# Reading the interface between a minibinder and ZapA

The target is the cell division protein ZapA from Alphaproteobacteria.

Target sequence: MANVIVKFNKQEYHLACQDGEGDRLAKLAEYVNSKAGQIAKAMGSVSDIRLLLMTAILLADELDEARDGKPMAEKSTQDNVDSLEKTIAHTIKRIEDITRQVEAEG

Starting minibinder: STPKERAIRNIAELDETLGSLIEQVGAVKQQAETEGDKKLLRQAQHLIRLLMIWLNKHERLIDWALAKYPTAELRYAKRLVQKFKAEVRAMQ

Here is the predicted structure of the unmutated complex.
Amino acid sequence: MANVIVKFNKQEYHLACQDGEGDRLAKLAEYVNSKAGQIAKAMGSVSDIRLLLMTAILLADELDEARDGKPMAEKSTQDNVDSLEKTIAHTIKRIEDITRQVEAEG
Amino acid sequence: STPKERAIRNIAELDETLGSLIEQVGAVKQQAETEGDKKLLRQAQHLIRLLMIWLNKHERLIDWALAKYPTAELRYAKRLVQKFKAEVRAMQ
Repeated sequence: MANVIVKFNKQEYHLACQDGEGDRLAKLAEYVNSKAGQIAKAMGSVSDIRLLLMTAILLADELDEARDGKPMAEKSTQDNVDSLEKTIAHTIKRIEDITRQVEAEG
Repeated sequence: STPKERAIRNIAELDETLGSLIEQVGAVKQQAETEGDKKLLRQAQHLIRLLMIWLNKHERLIDWALAKYPTAELRYAKRLVQKFKAEVRAMQ
């Protein structure tokens, strides 16, 4: 059992974590605190519980975009490119076959 | 079916999807340019080269068919392939 000190909205919290996970937990807490800071700057004075809720919603929105957006968009683009290449190449071969057939028929 | 009917049918079938494929390849190139994606741009350029190979071979088939069967349909197909070649060259 290890303890990590993290910050949220200018306050420190002591969190228990498994041995060896303290660095990861600290990095995640820093990211969350950075998002909370952005919200607090935009919203002015809000309670800590409301700030935490808005931070969680922002993170959920980012998670939805990551699952719907970048990995899937890049894969879809490459699938589209591969499909186009296959279709065009197949059609070139078909034209070559048709040409051989019509030349043989004279 | 007759050799004439087969040639006209094959050419018409090839024409049906060509405009859509040209549009899709153009969209890939535009995406690559907008995003600054050099790998995707190289892929788009490869697809454009394949389209030109297709169009040249297709035009040769149309020319063969026109020499044997000078119909209004095949003359239209010739104009269409020339239009598509100009569009693809503009992408290069």

All structures and binding outcomes described here are computed predictions, not measurements.

## Around the middle of binder helix 2

The first variant combines V25Y, H46Y and L47K. In the starting design, our current lead, binder V25 on helix 1 grazes target L84 and I88. On helix 2, H46 hydrogen-bonds to target E85, and L47 rests against target L84 and E85. Binding-wise, the variant is predicted to be badly impaired, and it is dropped. The model cannot place it on the target with confidence. A lysine pushed against a largely hydrophobic surface is a plausible culprit, but either tyrosine could contribute.

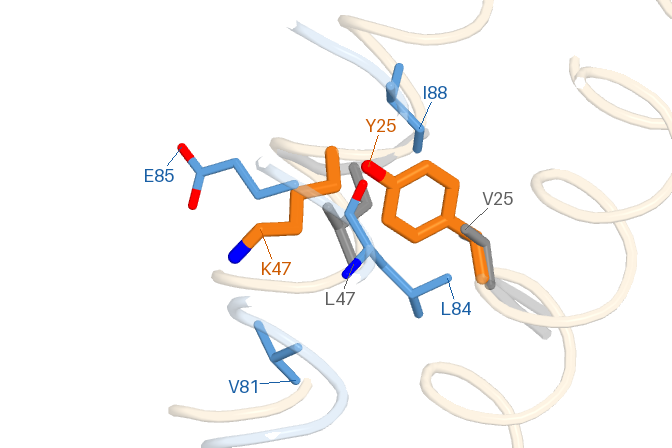
L47K and V25Y laid onto the earlier design's pose, with old side chains in gray, new ones in orange and target V81, L84, E85 and I88 in blue. Only one of the repeated predictions is pictured each time, with dashes for its possible hydrogen bonds; only those that persist from model to model count as bonds in the text.

H58V replaces a helix 2 histidine that only brushes target I95. The swap probably leaves the binder holding on far less tightly, going by the prediction, and the histidine stays. No reliable complex emerges, and so light a contact does not explain so large a loss.

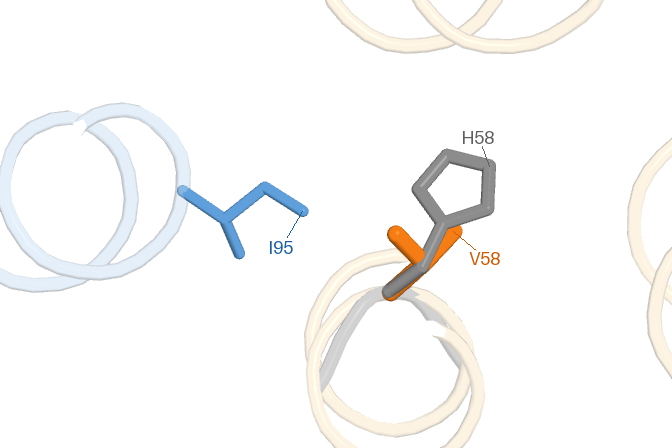
H58V beside target I95.

H46D changes just the binder histidine that hydrogen-bonds to target E85. Placed in the current lead, it seems unfavorable to predicted binding and is set aside. The aspartate makes no lasting contact with the target. The likely cost is that it gives up the hydrogen bond and puts a negative charge near a glutamate.

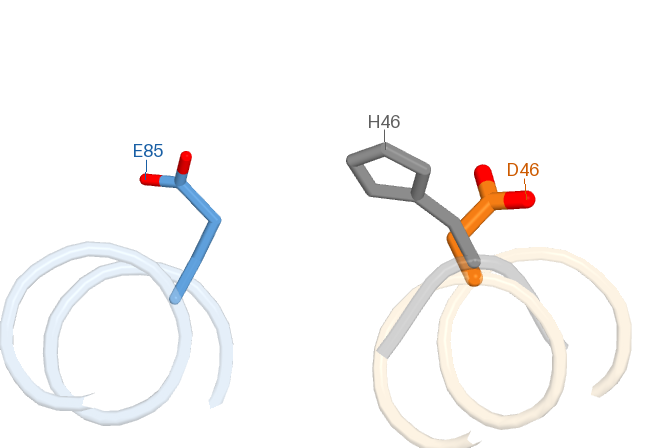
H46D beside target E85.

## Along both binder helices

Next comes W64V, toward the end of binder helix 2, where the tryptophan lies against target V102. The predicted outcome for binding is an improvement, and this variant becomes the current lead.

Valine keeps the contact with target V102, while the packing shifts elsewhere. Binder L61 gains target I95 and T99, and binder L21 gains target I88, although binder L50 eases away from target I92. My reading is that the tryptophan is bulkier than this spot needs, and a smaller hydrophobic group lets the helices settle together.

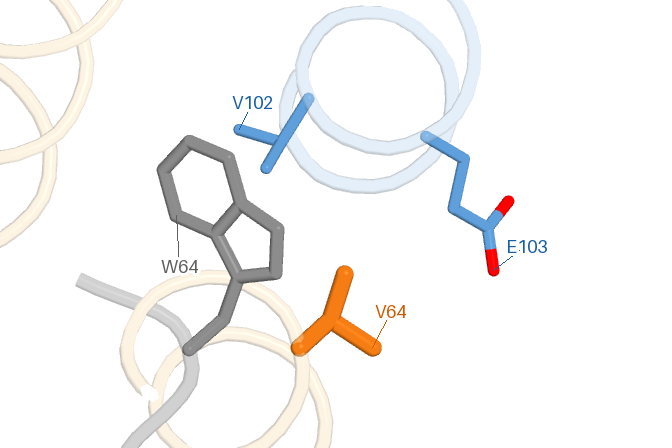
W64V with target V102 and E103.

K57R alters a helix 2 lysine that leans on target I92 and E96 and forms a salt bridge with the latter. Predicted binding after the swap is about the same, so the current lead keeps its lysine. Arginine retains the salt bridge without the packing, which suggests that the positive charge is the useful feature here.

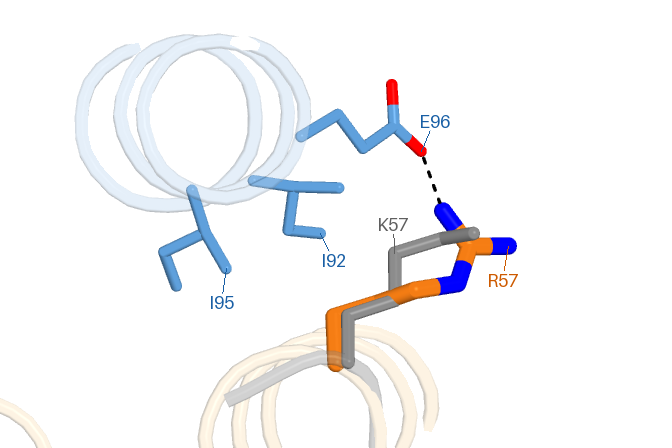
K57R with target I92, I95 and E96, the old binder laid onto the new pose.

L14Y, T17G and Q43F arrive together. On helix 1, binder L14 sits against target I95, and binder T17 has no steady partner. On helix 2, Q43 hydrogen-bonds to target Q78 and touches target V81. The model says the combination greatly weakens the interface, and it is not kept. There is no trustworthy pose to inspect. Tyrosine may crowd the interface, glycine tends to destabilize helices, and phenylalanine cannot make the glutamine's hydrogen bond, but these effects cannot be separated.

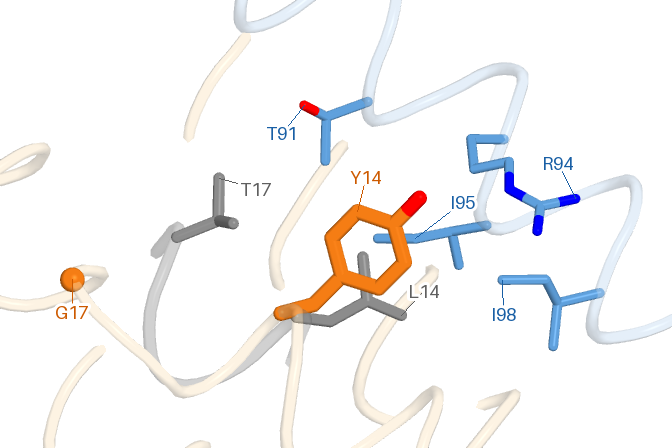
L14Y and T17G with target T91, R94, I95 and I98.

K39E reverses a charge near the start of binder helix 2, where the lysine just reaches target Q78. Binding-wise, the variant is predicted to be essentially unchanged, and the current lead stands. The glutamate finds no stable partner on the target, so the position is probably too peripheral for its charge to matter much.

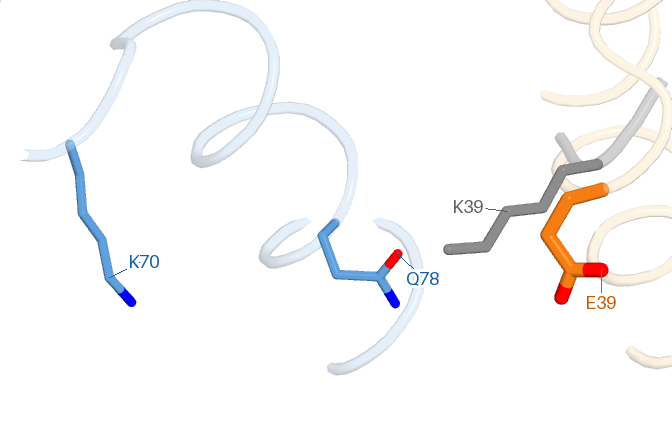
K39E with target K70 and Q78.

## Binder position 47 and the target's C-terminal end

L47F enlarges the binder leucine that rests on target L84 and E85. In all likelihood, by the model's account, the binder now holds the target much less tightly, so the leucine stays.

The ring actually reaches further, touching target V81, L84, E85 and I88, and binder L50 picks up target I88. However, binder Q43 loses its hydrogen bond to target Q78, and binder L51 and I53 lose target I88 and I92 respectively. The phenylalanine appears to act as a wedge, making its own contacts at its neighbors' expense.

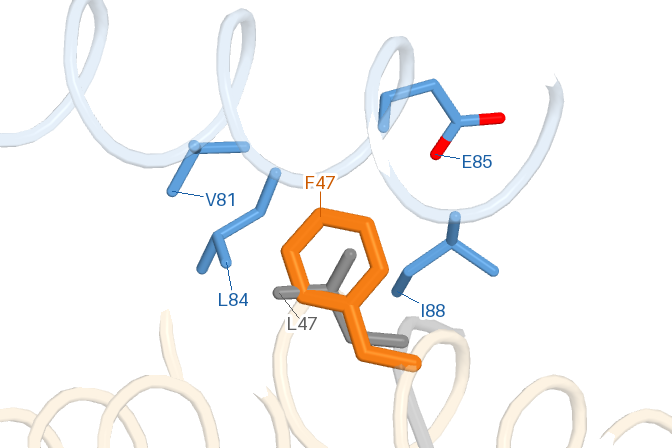
L47F among target V81, L84, E85 and I88.

A7W puts a large ring early in binder helix 1, where alanine skims target V102. In the current lead, the swap seems unfavorable to modelled binding and is discarded. Tryptophan lies against target V102 and E105, and binder N10 gains a hydrogen bond to target R94, but the salt bridge from binder R6 to target E105 disappears. Presumably the new contacts do not repay that disturbance.

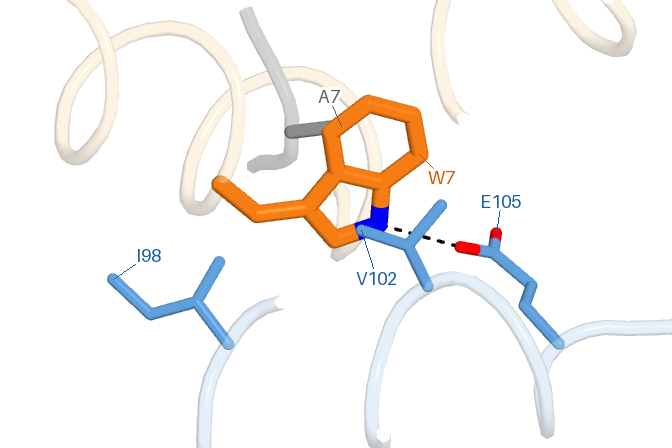
A7W with target I98, V102 and E105.

The next change is K68E, at the end of binder helix 2. This lysine hydrogen-bonds to the backbone of target V102, E103 and E105, and also nestles against the first two. The predicted outcome is a decline in binding, and the lysine is retained. Glutamate holds no steady contact, and farther away binder L21 loses target I88. The C-terminal end of a helix exposes carbonyl oxygens, so a negative side chain that cannot donate hydrogen bonds is likely a poor match.

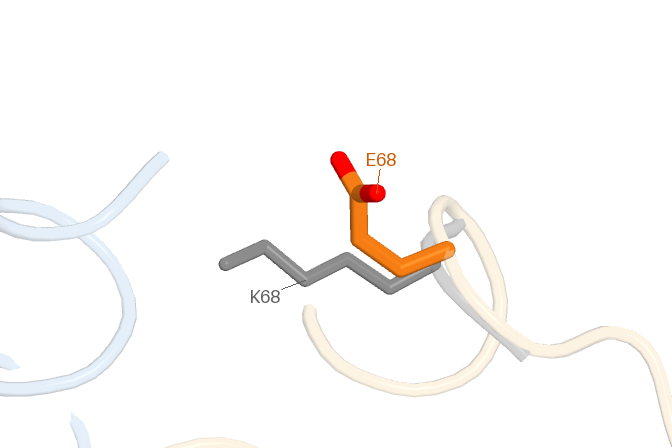
K68E, the old binder laid onto the new pose, with no target residue near enough to draw.

K68Q replaces that same backbone-binding lysine with a neutral amide. Computed binding afterward is about the same, and the current lead is unchanged. Glutamine touches target V102 and G106 and hydrogen-bonds to their backbone. Taken with K68E, this suggests that the position needs a hydrogen-bond donor more than a positive charge.

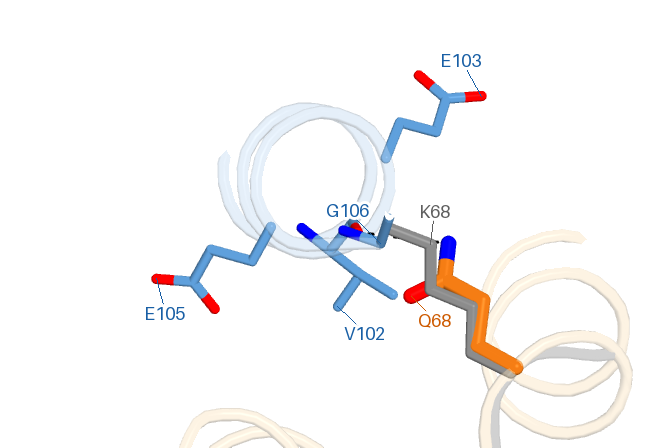
K68Q with target V102, E103, E105 and G106, the old binder laid onto the new pose.

## The long face of the target helix

R6A, L21V and L61S shorten three binder side chains at once. R6 forms the salt bridge with target E105, L21 covers target T87 and I88, and L61 fits against target I95, I98 and T99. The model says this set weakens the interface, and none of it is carried forward. The alanine has no steady contact, the valine keeps only target I88, and the serine trades the leucine's packing for a hydrogen bond to target T99. The lost charge pair and the thinner hydrophobic cover could each contribute.

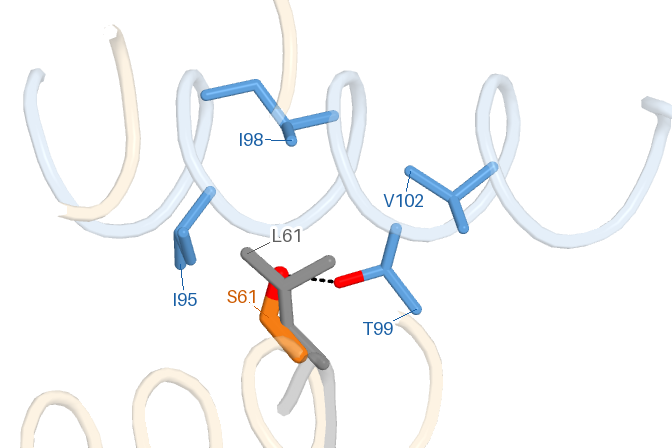
L61S with target I95, I98, T99 and V102.

L47V shrinks the binder leucine facing target L84 and E85. For binding, the variant is predicted to be severely impaired, and it is dropped. The model finds no dependable pose. Valine is shorter, branches close to the backbone and is less comfortable in a helix. Since the larger phenylalanine also fares badly, the site seems to depend on leucine's shape as well as its hydrophobicity.

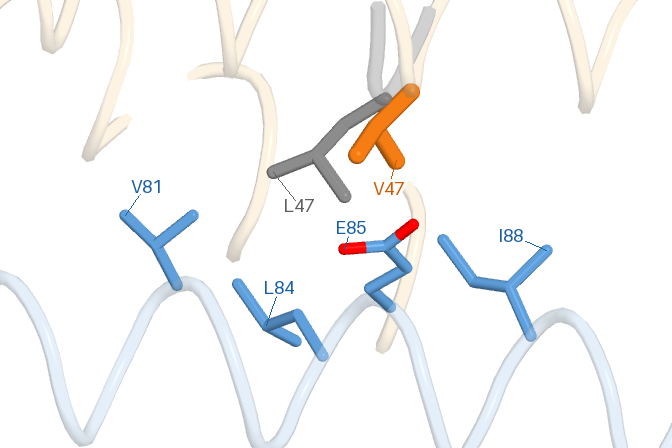
L47V laid onto the earlier design's pose, with target V81, L84, E85 and I88.

L21K introduces a charge on binder helix 1, where leucine meets target T87 and I88. The prediction is that this probably leaves the binder gripping more tightly, and the variant becomes the current lead, carrying W64V as well. Lysine lies along target L84 and T87, with no salt bridge in evidence. Its hydrocarbon stem may supply packing while its charged tip stays in water, though the contacts alone do not explain the gain.

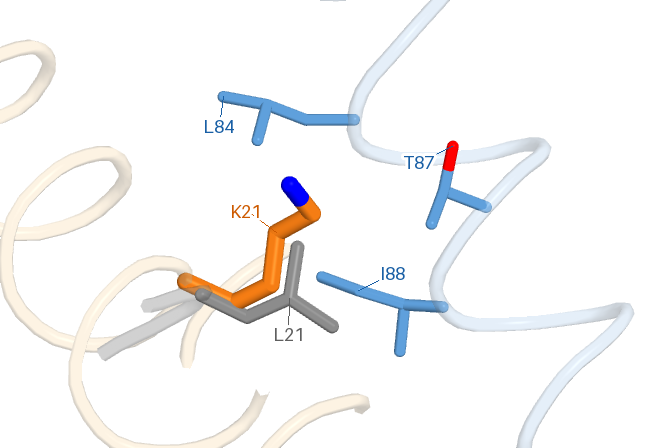
L21K with target L84, T87 and I88.

K21G, L40K and L61N are then made together. Binder K21 lies along target L84 and T87, binder L40 touches target T77, and binder L61 covers target I95, I98 and T99. Placed in the current lead, the trio appears highly unfavorable to predicted binding and is set aside. The complex cannot be modelled with confidence. Losing nonpolar contact at widely spaced points is a reasonable explanation, but no single swap can be blamed.

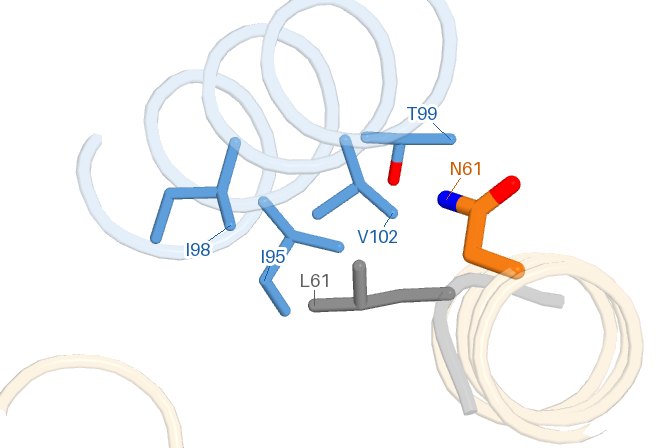
L61N laid onto the earlier design's pose, with target I95, I98, T99 and V102.

V64I adds a carbon to the binder valine that touches target V102. The computed outcome for binding is no real change, so valine stays. Isoleucine shifts onto target E103, which binder K68 stops leaning on, while binder L61 picks up target V102. The contacts appear simply to be redistributed, consistent with either modest aliphatic side chain suiting the site.

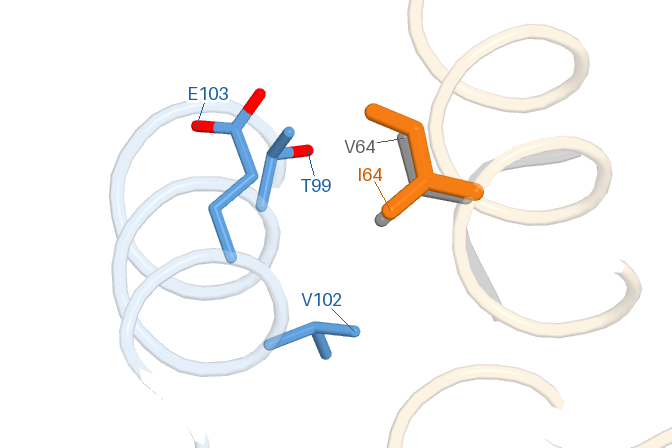
V64I with target T99, V102 and E103.

K21L, L50M and W54A restore the helix 1 leucine and reshape the middle of helix 2. Beforehand, binder K21 touches target L84 and T87, binder L50 only grazes target E85, I88 and I92, and binder W54 spreads across target I88, T91, I92 and I95. Predicted binding after these swaps is stronger, and the variant becomes the current lead.

Binder L21 returns to target T87 and I88, the methionine settles against target E85, I88 and A89, and the alanine keeps just target I92. Binder L18 also gains target T91, and binder L47 gains target I88, while binder K68 gives up its packing against target E103. Removing the tryptophan may let the surrounding side chains close in, with flexible methionine filling nearby space, but the credit belongs to the combination.

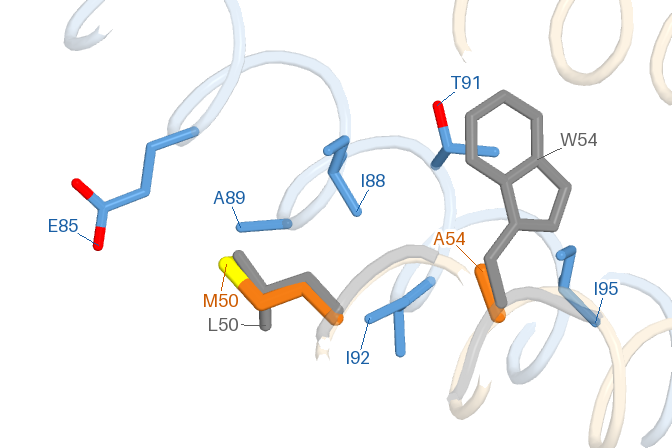
W54A and L50M with target E85, I88, A89, T91, I92 and I95.

## The interface as a whole

That last variant is the best overall. It differs from the start by L50M, W54A and W64V, and is predicted to bind far better, with a confidently modelled interface.

Final sequence: STPKERAIRNIAELDETLGSLIEQVGAVKQQAETEGDKKLLRQAQHLIRMLMIALNKHERLIDVALAKYPTAELRYAKRLVQKFKAEVRAMQ

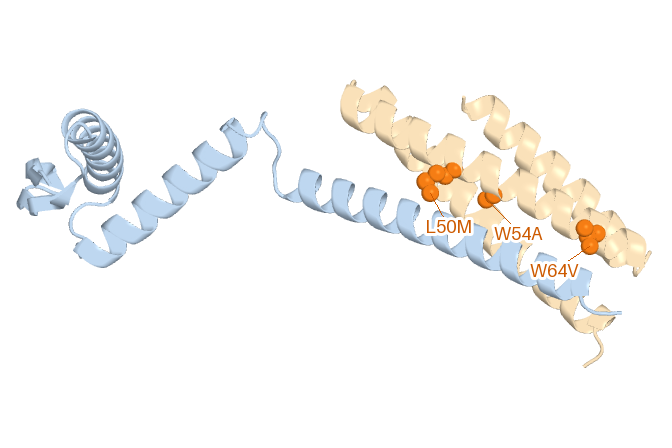
The whole final complex, with the target in pale blue, the binder in pale orange and the L50M, W54A and W64V side chains as orange spheres.

The predictions favor two binder helices laying mostly aliphatic side chains along target L84, I88, I92, I95, I98 and V102. Binder L47 is the clearest requirement, with L14, L18, L51, I53 and L61 extending the packing, although none of those is tested alone. Valine or isoleucine suits binder position 64, and methionine at 50 works alongside alanine at 54. Position 21 accommodates leucine or lysine, with lysine ahead in the only direct comparison.

Around that core, the model favors keeping binder H46 opposite target E85 and a hydrogen-bond donor at binder position 68 for the target's terminal backbone. Either lysine or arginine at binder position 57 pairs with target E96. Binder R6 is probably worth keeping for its salt bridge to target E105, as is binder H58 despite its slight contact.

The predictions argue against acidic residues at binder positions 46 and 68, resizing L47, and bulky rings at 7, 47 or 64. On this target, a large side chain should be judged by what happens to its neighbors' contacts as well as its own.